This site on the DUF4833 domain-containing protein from Sediminibacterium poses a problem of mixed chemistry. Aromatic and aliphatic side chains from a helical stretch and nearby loops sit close to lysines, an arginine and a glutamate. A binder has to cover the greasy surface without stranding polar groups away from water.

The structures and binding outcomes here all came from evaluating computer-built complexes, and none was measured.

Target: MPTTMDPQDTFPVPTNIKNQLFYLQRTTNTNTVIYALNINDKGVLDESNPVKVFWIRYPEGGMQKDLNFIQKAFAYGTLSKKNKDGSFTIQLVAYKKKPFTLKKSPLDNTYKLYTLINNKEAEIKRVFIKIDPGGSLFSPNIAYVEMKGKEAISSKPIMERFKP

Starting antibody Fv: VH: QVQLVQSGAEVKKPGSSVKVSCKASGGSSSLDSLAFSWVRQAPGQGLEWMGGIYTAIDLVNYAQKFQGRVTITADESTSTAYMELSSLRSEDTAVYYCARQAAFINGFVWGQGTTVTVSS VL: DIQMTQSPSSVSTSVGDRVTITCRASQDIDDNLAWYQQKPGKAPKLLIYDADKLVSGVPSRFSGSGSGTDFTLTISTLQPEDFATYYCQQIDTPPYTFGGGTKVDIK

HC and LC denote the antibody's heavy and light chains, numbered sequentially along each. Residues without a chain label belong to the target.

## Round 1: HC Tyr54His

HC Tyr54, in CDR-H2, lay against Phe69 and Ile70 in the target's helical stretch. On a quick pass, the prediction was that histidine hurt binding badly. The variant could not be placed reliably, but a smaller, more polar ring would probably cover those hydrophobic side chains less well.

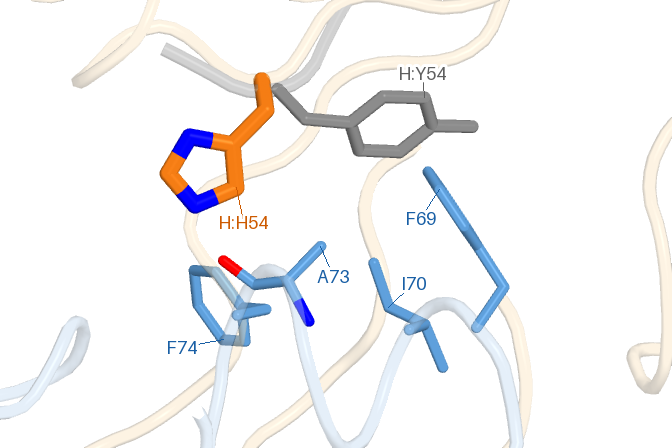
HC Tyr54His laid onto the earlier pose near Phe69, Ile70, Ala73 and Phe74, with the old side chain gray, the new one orange and target residues blue. Only one of the repeated predictions is pictured each time, with dashes for its possible hydrogen bonds; the text goes by what most predictions agree on, which may be fewer bonds.

## Round 2: HC Tyr54Leu

Leucine next replaced the same ring beside Phe69 and Ile70. This variant's predicted grip was far looser than the working design's. No dependable pose emerged, though the result suggested that hydrophobicity alone could not replace tyrosine's broad, flat face.

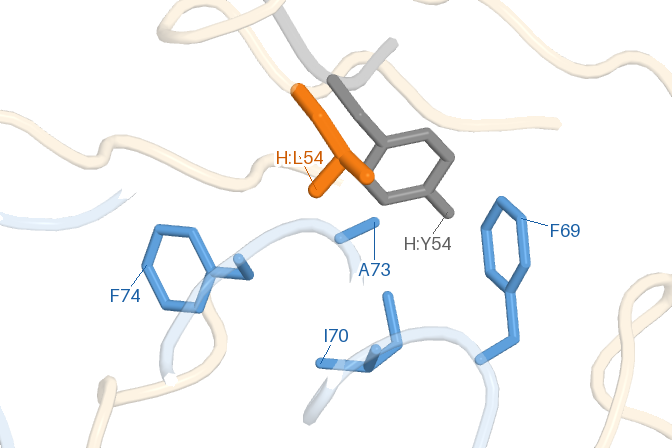
HC Tyr54Leu with Phe69, Ile70, Ala73 and Phe74.

## Round 3: HC Ser33Leu

HC Ser33, in CDR-H1, only grazed Phe74 and Val93. Relative to the working design, leucine weakened the modelled association. Its contacts were uncertain, but a bulky side chain may have crowded the loop or the target. A light contact need not mean spare room.

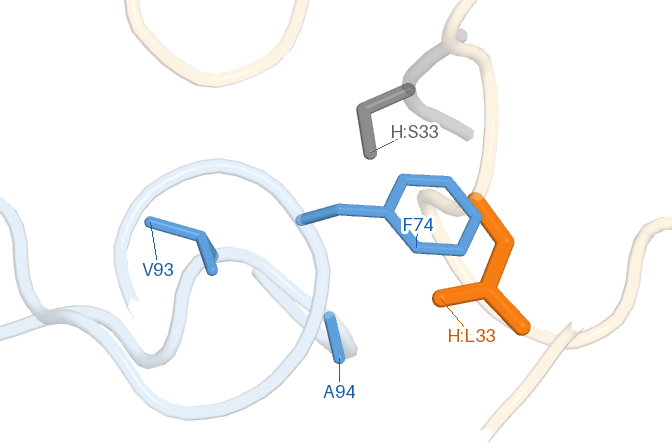
HC Ser33Leu laid onto the earlier pose near Phe74, Val93 and Ala94.

## Round 4: HC Tyr54Arg

Here arginine took the place of the tyrosine resting on Phe69 and Ile70. Carrying it, the binder formed a much weaker predicted interaction than the working design did. The pose was unresolved, but a flexible, charged side chain would be a poor match for those nonpolar neighbours.

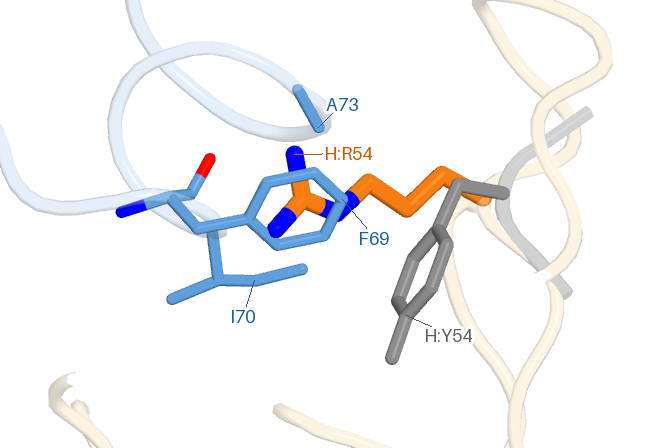
HC Tyr54Arg laid onto the earlier pose near Phe69, Ile70 and Ala73.

## Round 5: LC Asp92Glu

LC Asp92, in CDR-L3, brushed Asn68 and Phe69, and glutamate lengthened it by a methylene while keeping the charge. The computed verdict was an improved binder, which became the working design. LC Glu92 made a backbone-to-backbone hydrogen bond with Phe69. Since that bond used no side-chain atoms, the mutation may have helped by letting the loop settle differently.

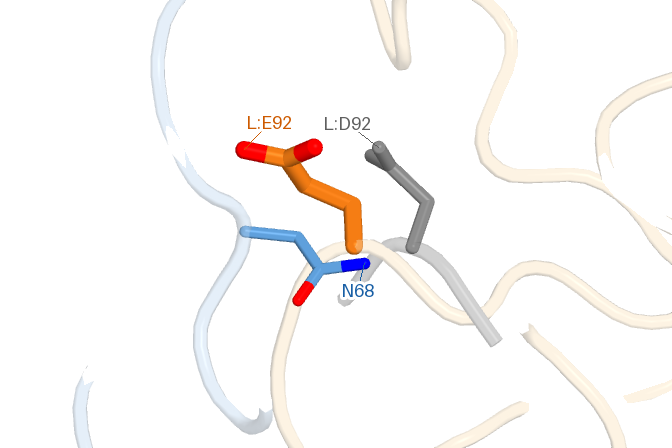
LC Asp92Glu with Asn68.

## Round 6: HC Tyr54Ile

In the updated design, the tyrosine against Phe69 and Ile70 was exchanged for isoleucine. The interface was predicted to bind far worse. With no trustworthy pose, the likeliest reading was the same as for leucine: a branched aliphatic group could not reproduce the ring's shape and reach.

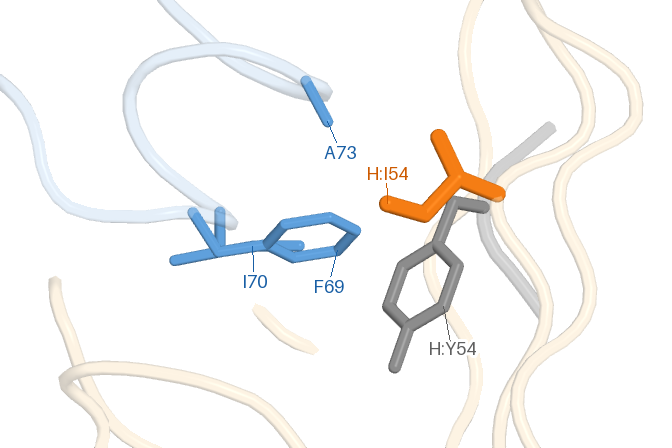
HC Tyr54Ile with Phe69, Ile70 and Ala73.

## Round 7: HC Leu31Phe

HC Leu31, in CDR-H1, had no consistent target contact in the working design. At a glance, phenylalanine looked about neutral for predicted binding, and it was not kept. The ring did reach Ala94, Tyr95 and Ile142, so the contacts alone did not explain the lack of gain.

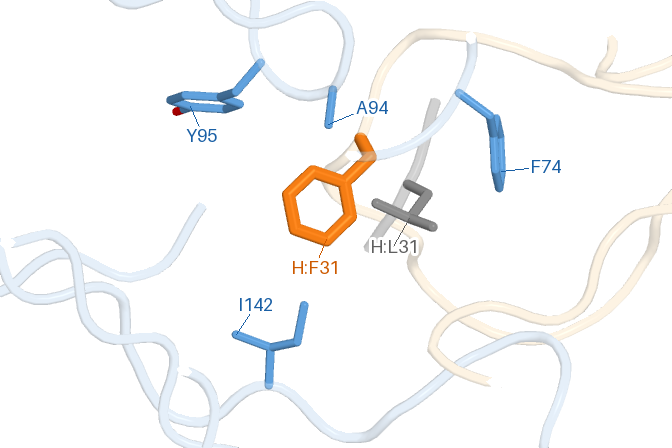
HC Leu31Phe with Phe74, Ala94, Tyr95 and Ile142.

## Round 8: HC Arg100Gln

HC Arg100, at the base of CDR-H3, made only glancing contact with Phe138. With glutamine there, the modelled grip was far looser, and no reliable pose was found. So slight a contact hardly accounted for the loss. The arginine may instead have supported the loop's shape or the pairing of the chains.

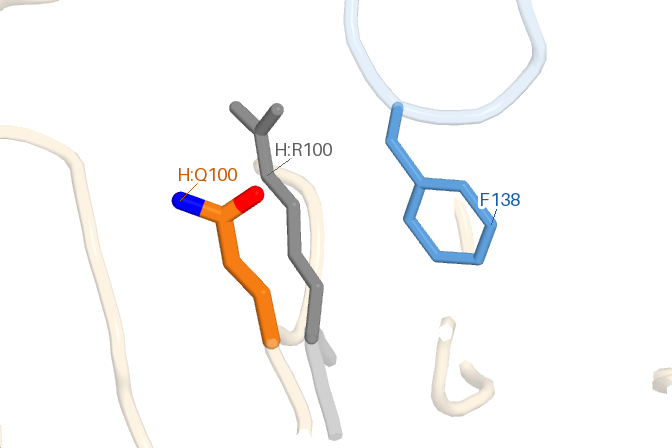
HC Arg100Gln with Phe138.

## Round 9: HC Ala102Ile

HC Ala102, in CDR-H3, sat against Phe138. Compared with the working design, isoleucine weakened the predicted association. It touched both Leu137 and Phe138, but the HC Asn106 hydrogen bond to Asn68 and the LC Asp31 salt bridge with Lys65 disappeared. The added bulk probably shifted the binder enough to cost those polar links.

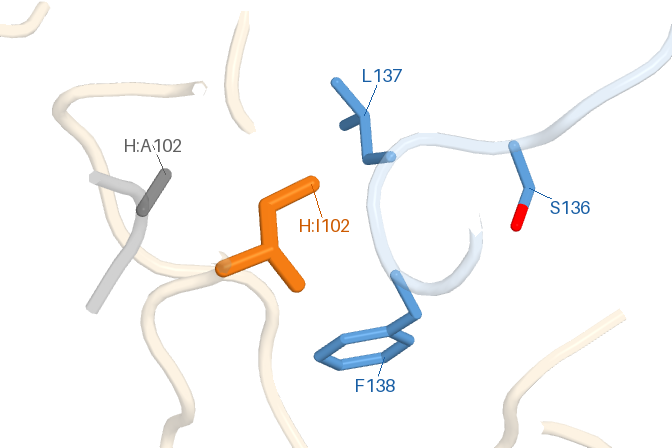
HC Ala102Ile with Ser136, Leu137 and Phe138.

## Round 10: HC Ser30His

HC Ser30, in CDR-H1, touched Pro164 at the target's C-terminus. With histidine, the computed interaction roughly matched the working design's, and serine stayed. HC His30 met Ile142 instead, while HC Leu31 picked up Ala94. This looked like an even trade among peripheral contacts.

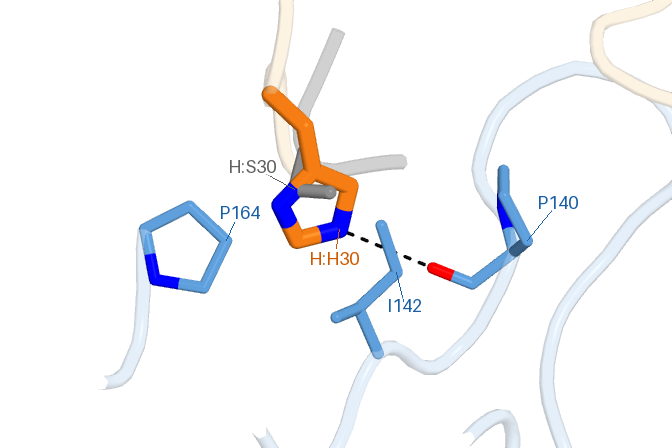
HC Ser30His with Pro140, Ile142 and Pro164.

## Round 11: HC Ala103Arg

HC Ala103, in CDR-H3, rested its methyl on Phe74. For the arginine variant, the predicted verdict was a greatly improved binder, and it became the working design.

HC Arg103 lay along Phe74 and Ala75 and hydrogen-bonded to the Phe74 backbone. Elsewhere, HC Leu31 gained Tyr95 and LC Leu46 gained Phe138. Arginine likely suited this spot because its aliphatic stem could cover nonpolar surface while its tip reached a backbone carbonyl.

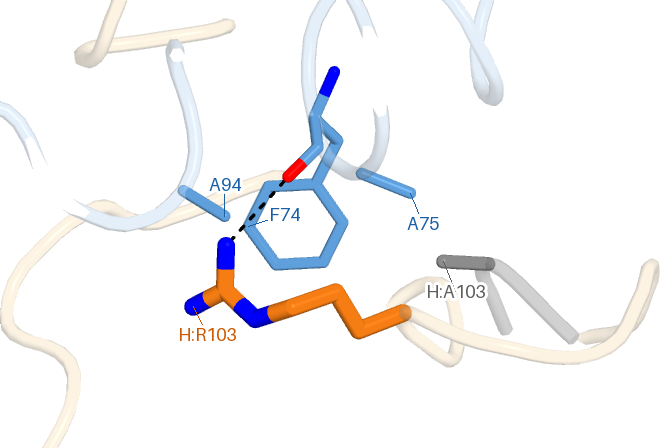
HC Ala103Arg with Phe74, Ala75 and Ala94.

## Round 12: HC Ile57Val

HC Ile57, in CDR-H2, contacted Ala73 and Leu79. With the shorter valine, the modelled interface bound about as well, and isoleucine was retained. HC Val57 kept Ala73 but lost Leu79, suggesting that the longer reach contributed little.

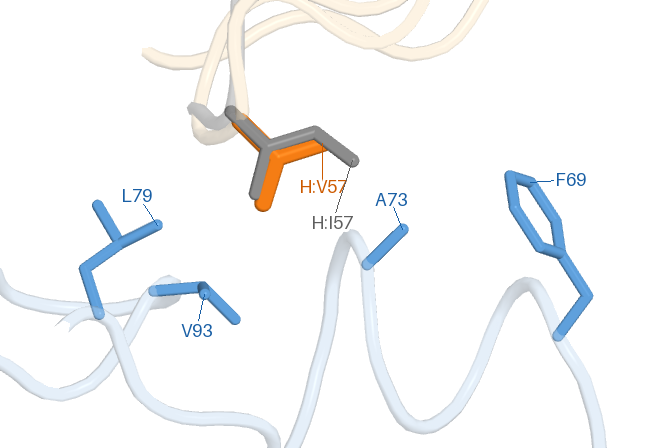
HC Ile57Val with Phe69, Ala73, Leu79 and Val93.

## Round 13: HC Tyr54His

Histidine was retried in place of the tyrosine on Phe69 and Ile70, now alongside LC Glu92 and HC Arg103. Once more it appeared to hurt predicted binding severely, and the pose remained uncertain. The gains elsewhere evidently could not make up for losing tyrosine.

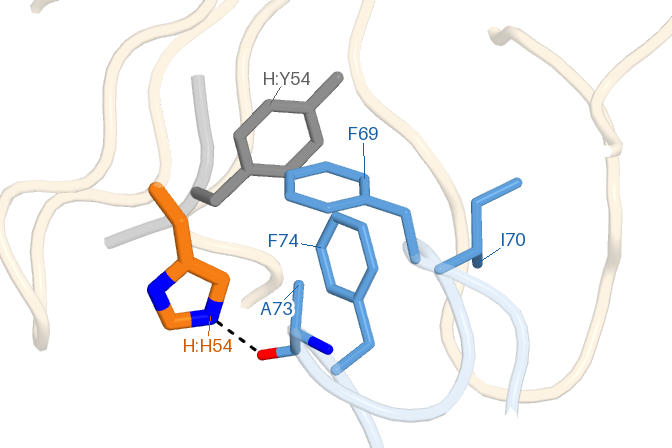
HC Tyr54His laid onto the earlier pose near Phe69, Ile70, Ala73 and Phe74.

## Round 14: HC Arg103Met

HC Arg103 covered Phe74 and Ala75 and bonded to the Phe74 backbone. The methionine variant's predicted grip was looser than the working design's.

HC Met103 touched Phe74 and Pro140 and made a main-chain hydrogen bond with Leu137, but lost arginine's bond to Phe74. HC Asp32 and HC Ser33 gained hydrogen bonds to target backbone, while HC Leu31 lost Tyr95, HC Phe104 lost Tyr76 and LC Leu46 lost Phe138. Length without a hydrogen-bond donor at the tip apparently could not hold the same arrangement.

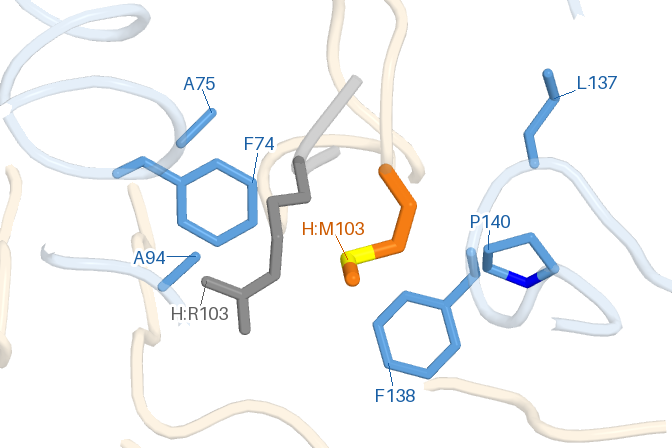
HC Arg103Met with Phe74, Ala75, Ala94, Leu137, Phe138 and Pro140.

## Round 15: LC Glu92Met

LC Glu92 was hydrogen-bonded to Phe69, backbone to backbone. Against the working design, methionine weakened the computed association. The bond survived, so the contacts did not explain the drop. With both aspartate and methionine trailing glutamate, charge and length may have mattered together.

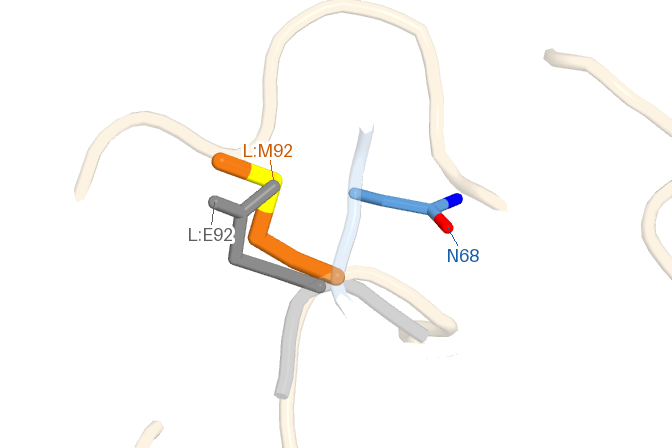
LC Glu92Met with Asn68.

## Round 16: HC Ser33Gly

HC Ser33 still only skimmed Phe74 and Val93. Carrying glycine, the binder formed a stronger predicted interaction, and the mutation was kept.

HC Gly33 itself just brushed Phe74. However, HC Asp32 now nestled against Ala94 with a main-chain hydrogen bond, HC Leu31 moved from Tyr95 to Ile142, and HC Val2 lost Ser139. Removing the side chain probably gave CDR-H1 room or flexibility to settle, consistent with leucine's poor showing.

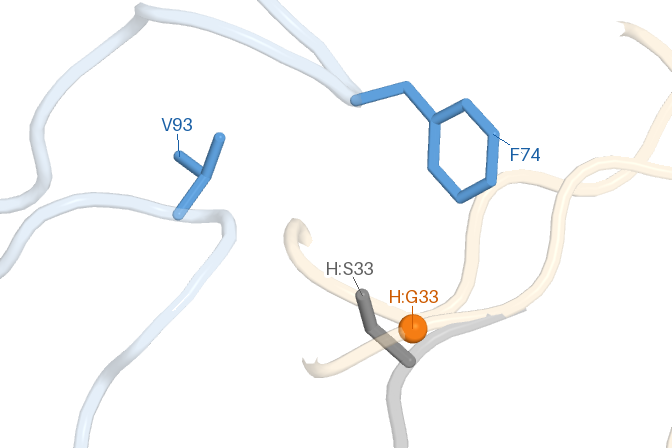
HC Ser33Gly with Phe74 and Val93.

## The resulting design

The best design combined LC Asp92Glu, HC Ala103Arg and HC Ser33Gly. It was predicted to bind far better than the starting antibody, with a confidently modelled interface.

Final sequence: VH: QVQLVQSGAEVKKPGSSVKVSCKASGGSSSLDGLAFSWVRQAPGQGLEWMGGIYTAIDLVNYAQKFQGRVTITADESTSTAYMELSSLRSEDTAVYYCARQARFINGFVWGQGTTVTVSS VL: DIQMTQSPSSVSTSVGDRVTITCRASQDIDDNLAWYQQKPGKAPKLLIYDADKLVSGVPSRFSGSGSGTDFTLTISTLQPEDFATYYCQQIETPPYTFGGGTKVDIK

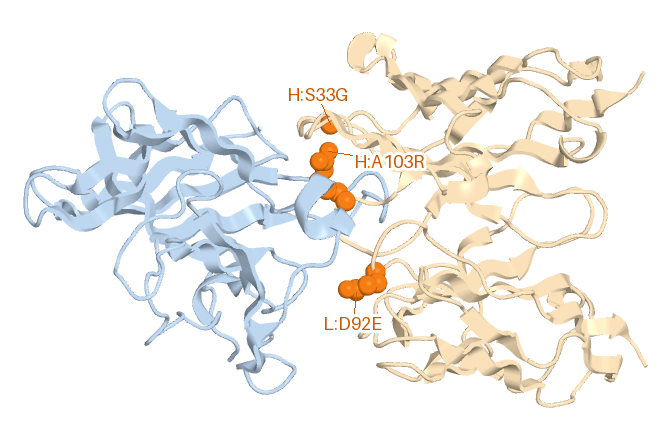
The final complex, with the target pale blue, the binder pale orange and side chains that differ from the start as orange spheres.

## What this target wants

The predictions favored tyrosine at HC 54 against Phe69 and Ile70, where histidine, leucine, isoleucine and arginine all fell far short. At HC 103, they favored arginine, long and able to hydrogen-bond to the Phe74 backbone. Glutamate was preferred at LC 92 beside Asn68 and Phe69, and arginine over glutamine at HC 100 despite its scant target contact.

Small residues did best at HC 33 and HC 102, with glycine near Phe74 and alanine against Phe138. HC 30, 31 and 57 tolerated the swaps tried. HC Phe104 and HC Ile105 covered more hydrophobic surface, and LC Asp30 paired with Arg57 and Lys65, but these were never varied.

Overall, the predictions favored shape-matched packing backed by hydrogen bonds to the target's main chain. They argued against adding bulk just to gain contacts, or assuming that a residue with little target contact was dispensable.